The starting design is a 64-residue minibinder with two helices, set against a RING-type domain-containing protein from Rotaria.

Target sequence: MIVNYFRYQQEALRNAEDDRKHHLEQLIREETEYQRREYDNDLSRMLQGITSASPSFIAEYRMNGRLKANDYLMFENCPICFSNFQVNRCYSRWPCEAGHIFHFNCMLGVLRTGNKCPLCRHPVESADLPNMNFILELMLR

Starting binder: SFERLVRERADNIKARSDAVQEEIRKAREAGDIEGLIKAKKEYWDIAYEAVRALDYTQRVRAAQ

Co-folded model of the target and the binder:
Amino acid sequence: MIVNYFRYQQEALRNAEDDRKHHLEQLIREETEYQRREYDNDLSRMLQGITSASPSFIAEYRMNGRLKANDYLMFENCPICFSNFQVNRCYSRWPCEAGHIFHFNCMLGVLRTGNKCPLCRHPVESADLPNMNFILELMLR
Amino acid sequence: SFERLVRERADNIKARSDAVQEEIRKAREAGDIEGLIKAKKEYWDIAYEAVRALDYTQRVRAAQ
Repeated sequence: MIVNYFRYQQEALRNAEDDRKHHLEQLIREETEYQRREYDNDLSRMLQGITSASPSFIAEYRMNGRLKANDYLMFENCPICFSNFQVNRCYSRWPCEAGHIFHFNCMLGVLRTGNKCPLCRHPVESADLPNMNFILELMLR
Repeated sequence: SFERLVRERADNIKARSDAVQEEIRKAREAGDIEGLIKAKKEYWDIAYEAVRALDYTQRVRAAQ
């Protein structure tokens, strides 16, 4: 009984890890293709040195970055859209020391057009070039 | 076999992307703005090819 329970737990953990890996791979592919289309359609961004957050960072953000608004946030407004956090209850925290918060979708929009916190300019990993080795590792698995 | 073809495709993509990364490095050192734009576009084209190859590979594996 204990051995069967332990095996069941190990299989459930493996399956959950596999599901997360596949979901993350899908999100990385989506963000990589999105960034390629932006590059092809607006070379002026490249000349000006404007870069978004990396596909890997955005993918992890999309998977793990949602937080639910609580009562202490109901009187606070998102600095990007100026709407109250109650309007869109999903928020996120920028990984800066101050922990600045924004609506989840507002922060996603910032990450797709730049890589710096709107309030303090703290940077996250940029999308200067796609991570070819990561794509190829997934392909060979 | 299918997996051998996948490995050959990945090796080809790796070789071409490495060559373009070297072109990017050289263009940056030389201050060659046009060369840098062209090489970055080529690198993104190869990345798109890799993403499509990954999608196809995963679809074939799922059908087994």

The binder's first helix lies along the target's Leu129, Met132, Leu136, Met139 and Leu140. Its second helix runs between that stretch and the target helix bearing Arg29, Thr32 and Arg36, with salt bridges to target Arg36 and Asp128. All structures and binding effects here are computed by a prediction model, not measured in a lab. Each round mutates the current lead, which is replaced only by a predicted improvement.

## Round 1: positions 17 and 48

The binder is changed by serine 17 to alanine and tyrosine 48 to leucine, and predicted binding improves. Ala17 rests on target Met132 and Leu48 on target Glu33, just as their predecessors do, so the contacts explain little. Alanine favors helices and suits a methionine neighbor, which may help, but the two effects cannot be separated. Both mutations carry forward.

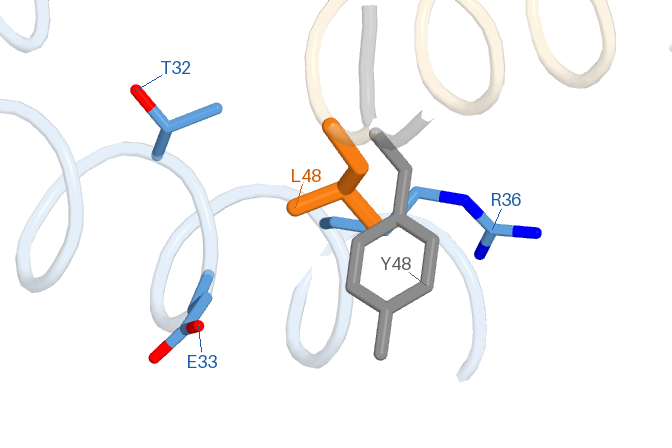
Tyrosine 48 to leucine, with the old side chain gray, the new one orange, and target Thr32, Glu33 and Arg36 blue. In every panel, a dashed line is a polar contact in that particular model; the description keeps to bonds found in a majority of the models.

## Round 2: position 48

Leucine 48 to phenylalanine, placed in the current lead, shifts predicted binding unfavorably. Leucine lies against target Glu33, whereas the ring finds no stable partner. A rigid aromatic probably fits this helix face less well, so leucine stays.

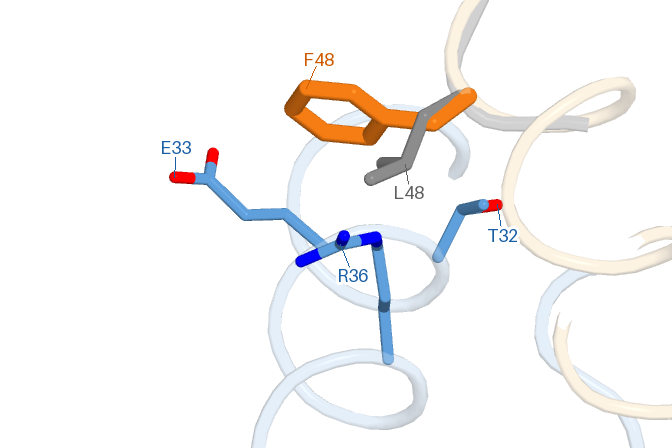
Leucine 48 to phenylalanine near target Thr32, Glu33 and Arg36.

## Round 3: positions 46 and 55

With isoleucine 46 to leucine and aspartate 55 to glutamate, the binder is predicted to bind much more tightly. Leu46 only grazes target Met132, which isoleucine packs against. Glu55 keeps aspartate's contact with target Arg29 and adds a salt bridge, plausibly because the extra methylene brings its carboxylate within reach. Neither is tested alone here, and both join the lead.

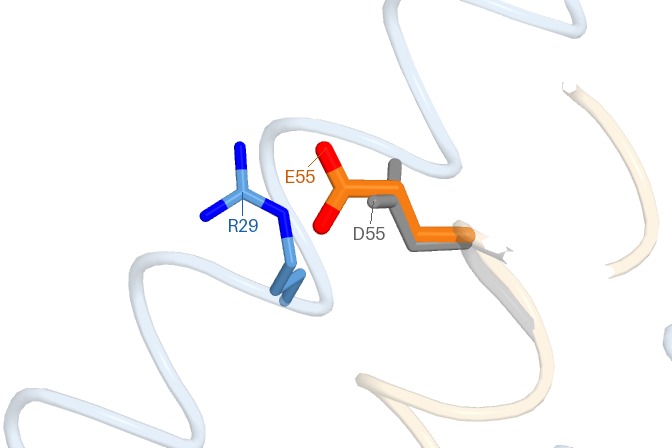
Aspartate 55 to glutamate beside target Arg29.

## Round 4: position 55

The mutation is glutamate 55 to lysine, and a large loss of predicted binding follows. The salt bridge and packing with target Arg29 disappear, and the binder shifts its pose. Lysine offers a positive charge to a positive partner, so repulsion is a likely contributor. Glutamate stays.

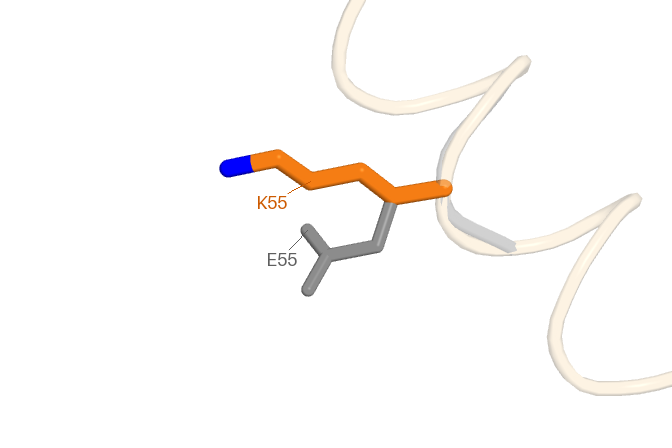
Glutamate 55 to lysine, with the old binder laid onto the new pose and no target residue near enough to draw.

## Round 5: positions 21 and 55

Glutamine 21 to tryptophan and glutamate 55 to glutamine move predicted binding sharply downward. Trp21 turns a glancing contact with target Leu129 into packing, but Gln55 loses target Arg29. Glutamine is about glutamate's size without its charge, suggesting that the charge matters, although tryptophan may share the blame. Both are dropped.

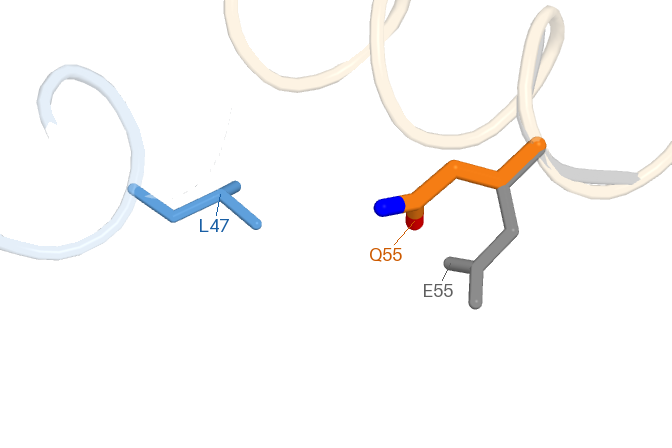
Glutamate 55 to glutamine, with the old binder laid onto the new pose and target Leu47 drawn.

## Round 6: position 40

With lysine 40 to histidine, the binder is expected to bind far less tightly. Lysine lies against target Tyr39 and Leu129 and forms a salt bridge with target Asp128, while histidine manages only a hydrogen bond to that aspartate. Shorter and mostly neutral, it seems unable to replace either the reach or the charge. The lead keeps lysine.

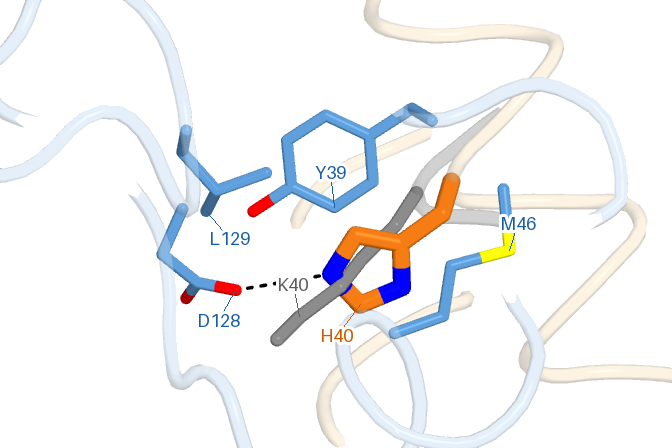
Lysine 40 to histidine among target Tyr39, Met46, Asp128 and Leu129.

## Round 7: position 47

Changing alanine 47 to tyrosine enhances predicted binding. Alanine touches only target Pro130, while tyrosine also reaches target Thr32, Pro55, Asn131, Met132 and Ile135. The ring apparently fills space that a methyl group leaves empty, drawing on several separate stretches of the target chain. Tyr47 enters the lead.

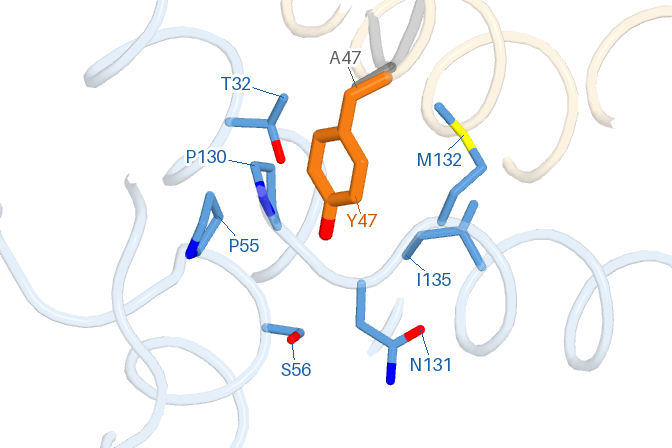
Alanine 47 to tyrosine amid target Thr32, Pro55, Pro130, Asn131, Met132 and Ile135.

## Round 8: positions 44 and 51

Tryptophan 44 to phenylalanine and valine 51 to glutamate shift modelled binding strongly for the worse. The smaller ring keeps target Arg36, Tyr39 and Pro130 but loses Thr32, Gln35, Pro55 and a hydrogen bond to the Ala127 backbone. Glu51 gives up valine's packing on target Ile28, Arg29 and Thr32 and brings its negative charge close to target Glu33. Either could be costly, and neither is kept.

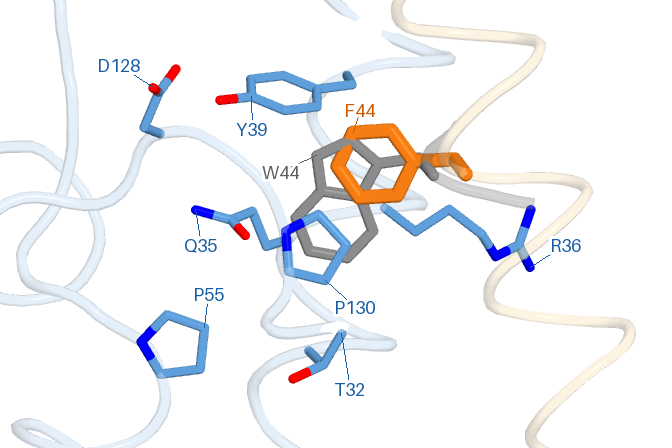
Tryptophan 44 to phenylalanine near target Thr32, Gln35, Arg36, Tyr39, Pro55 and Pro130.

## Round 9: position 61

With arginine 61 to glutamate, the binder is predicted to bind about as tightly as before. Arginine's hydrogen bonds to the backbone of target Met139 and Arg141 vanish with nothing in their place. These bonds between two chain ends are probably exposed enough that water substitutes readily. The lead retains arginine.

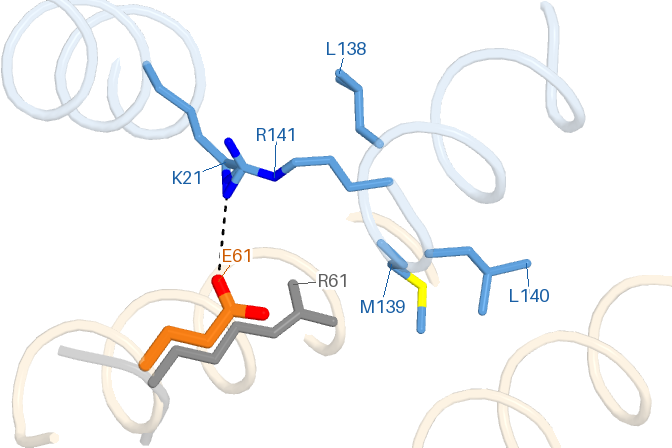
Arginine 61 to glutamate near target Lys21, Met139 and Arg141.

## Round 10: position 48

The binder, now carrying Tyr47, is changed by leucine 48 to phenylalanine, and predicted binding is greatly impaired. Leucine here contacts target Thr32, Glu33 and Arg36. The ring loses Glu33, and binder Trp44 comes away from Thr32, so the extra bulk may disturb its neighbors too. Leucine remains.

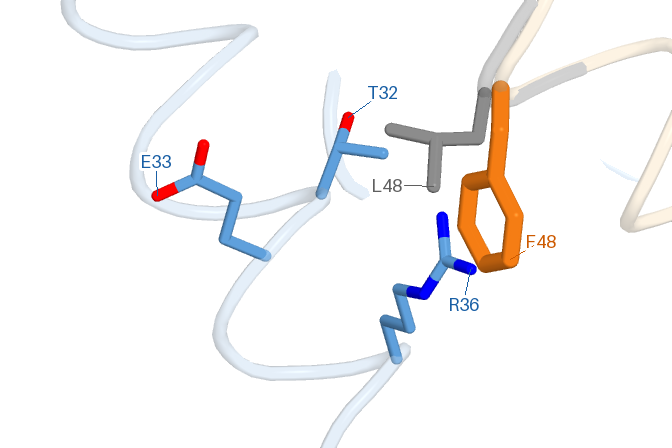
Leucine 48 to phenylalanine against target Thr32, Glu33 and Arg36.

## Round 11: position 47

Tyrosine 47 to phenylalanine, introduced into the current lead, lowers predicted binding considerably. Removing the hydroxyl costs the contact with target Pro55, while the ring keeps its other partners. Tyrosine's tip may complete the fit, though no hydrogen bond from it is seen and the contacts only partly explain so large a drop. Tyrosine stays.

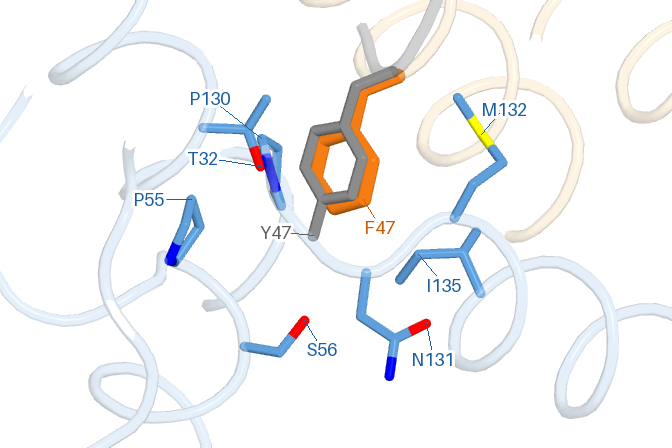
Tyrosine 47 to phenylalanine amid target Thr32, Pro55, Pro130, Met132 and Ile135.

## Round 12: positions 40 and 50

With lysine 40 to isoleucine and alanine 50 to tryptophan, the binder is modelled as binding much less tightly. Ile40 trades the salt bridge to target Asp128 for packing on target Met46 and Ile50. Trp50 presses on target Ile135, which alanine just brushes, while binder Ala10, Ile13 and Lys14 lose their contacts. The bulky indole may be prying the first helix away. Both mutations are discarded.

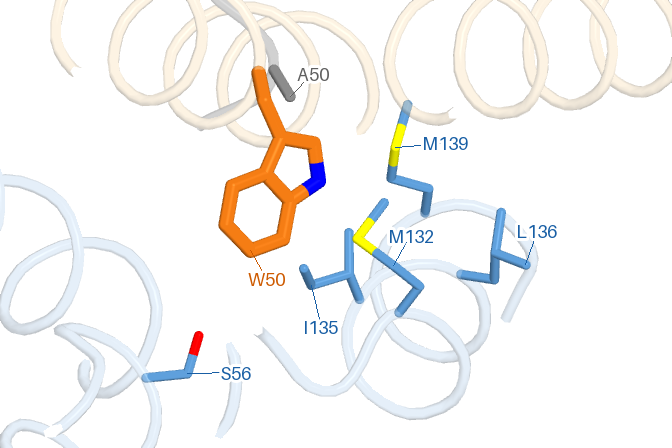
Alanine 50 to tryptophan beside target Met132, Ile135, Leu136 and Met139.

## Round 13: positions 6 and 47

The mutations are valine 6 to glutamine and tyrosine 47 to glutamate, and the predicted result is a severe loss of binding. Gln6 still rests on target Met139. Glu47 gains a hydrogen bond to target Asn131 but loses Thr32, Pro55, Pro130 and Ile135. A charge in this largely nonpolar pocket is the likelier culprit, though it is not tested alone. The lead is unchanged.

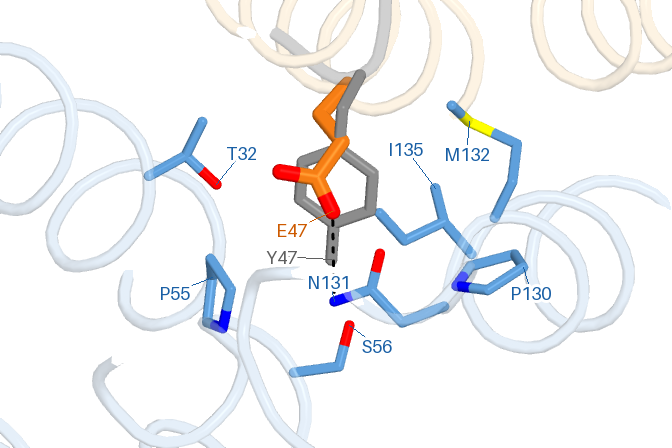
Tyrosine 47 to glutamate among target Thr32, Pro55, Pro130, Asn131, Met132 and Ile135.

## Round 14: positions 10 and 57

Alanine 10 to arginine and threonine 57 to isoleucine shift predicted binding very unfavorably. Arg10 keeps target Leu140, adds Leu136 and Met139, and forms a salt bridge with Glu137, while Ile57 sits more firmly on Met139 than threonine does. However, binder Leu48, Val51 and Ala53 each lose a contact. Larger side chains may unseat the second helix, outweighing the local gains. Neither is kept.

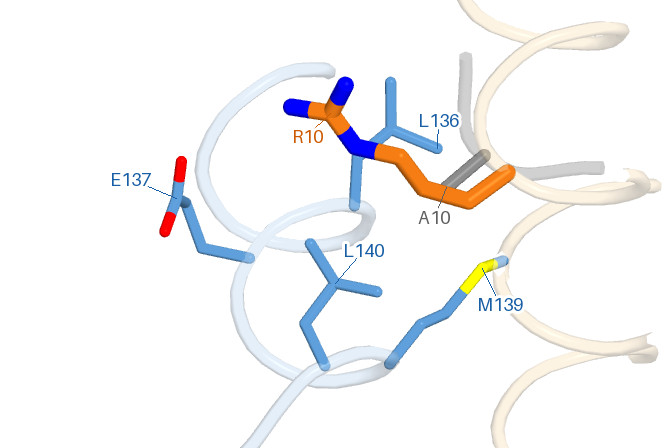
Alanine 10 to arginine near target Leu136, Glu137, Met139 and Leu140.

## Round 15: positions 43 and 58

With tyrosine 43 to phenylalanine and glutamine 58 to glutamate, the binder is expected to bind less tightly. Phe43 preserves the packing but cannot hydrogen bond to the backbone of target Pro130. Glu58 swaps a hydrogen bond with target His22 for a salt bridge with Lys21, and sits beside the target's like-charged Glu25. Repulsion may offset that new bridge, or the missing hydroxyl may be responsible. Both are dropped.

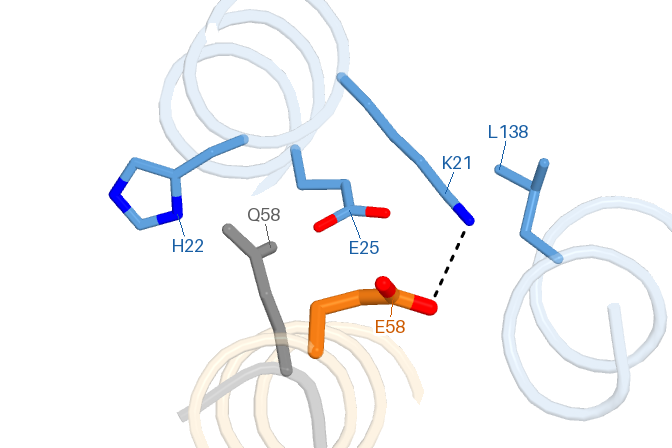
Glutamine 58 to glutamate near target Lys21, His22 and Glu25.

## Round 16: positions 52 and 54

Changing arginine 52 to isoleucine and leucine 54 to phenylalanine strongly impairs predicted binding. Ile52 touches target Arg29 but forfeits the salt bridge to target Glu33. Phe54 keeps target Glu25, Leu138 and Met139 but loses Ile135. A missing charge pair and a poorer shape are both plausible causes, and the lead stands.

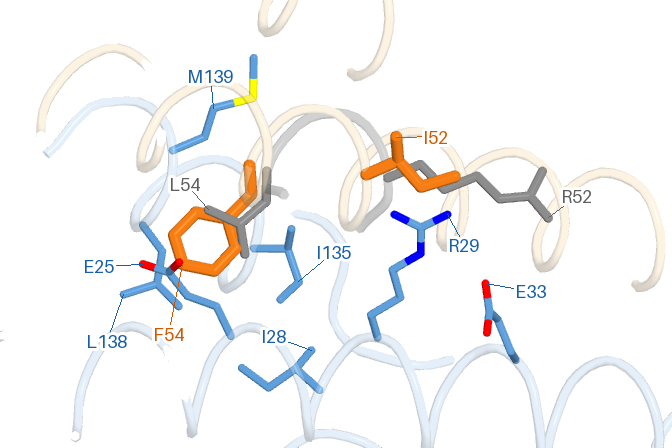
Leucine 54 to phenylalanine and arginine 52 to isoleucine near target Glu25, Arg29, Glu33, Ile135, Leu138 and Met139.

## Round 17: positions 43 and 44

Tyrosine 43 to isoleucine and tryptophan 44 to leucine leave predicted binding far weaker. Ile43 retains only target Pro130, and Leu44 only target Gln35 and Arg36. Both hydrogen bonds to the target backbone are lost. Hydrophobicity alone seems a poor substitute for broad rings bearing hydrogen bond donors, so neither mutation is kept.

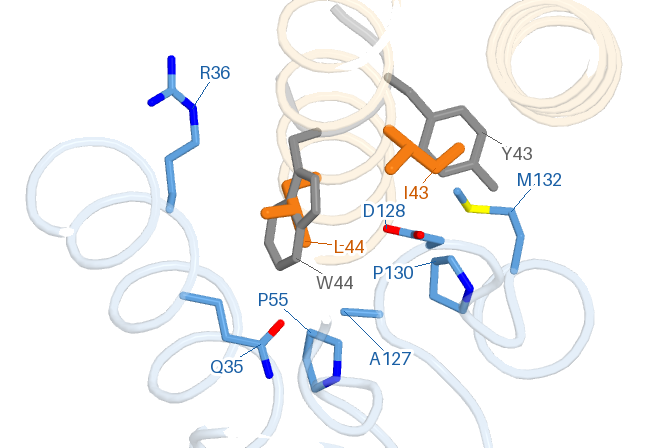
Tryptophan 44 to leucine and tyrosine 43 to isoleucine near target Gln35, Arg36, Ala127, Pro130 and Met132.

## The resulting design

The best design is the lead from round 7, carrying Ala17, Leu46, Tyr47, Leu48 and Glu55. It is predicted to bind far better than the start, with a confidently modelled interface.

Final binder: SFERLVRERADNIKARADAVQEEIRKAREAGDIEGLIKAKKEYWDLYLEAVRALEYTQRVRAAQ

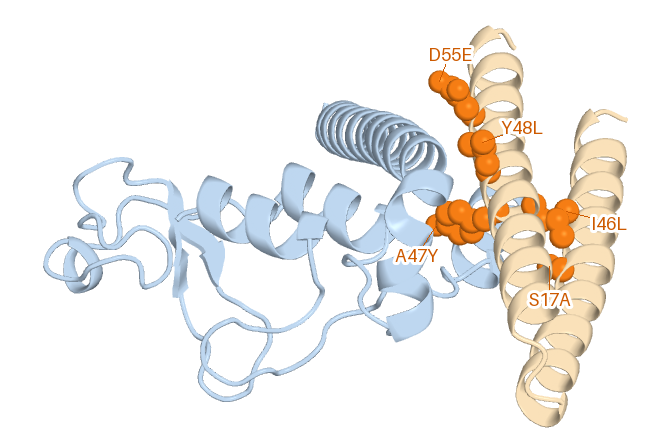
The final complex, with the target pale blue, the binder pale orange and side chains that differ from the start as orange spheres.

The predictions favor an aromatic core of binder Tyr43, Trp44 and Tyr47 around target Pro130. The evidence is clearest for Tyr47, where even phenylalanine falls well short; the other two are only changed in pairs. Next to this core, they favor aliphatic side chains: leucine at 48 and, less certainly, valine at 51 and leucine at 54.

Around the edge, they favor complementary charges, above all binder Glu55 for target Arg29 and binder Lys40 for target Asp128. Binder Arg52 pairs with target Glu33 and binder Asp45 with target Arg36, though neither is tested alone. Position 61 tolerates a charge reversal.

The predictions argue against phenylalanine at binder position 48 and against losing the charge at 40 or 55. On the weaker evidence of paired mutations, they also disfavor acids at 47, 51 and 58, and bulky replacements for the small alanines at 10 and 50.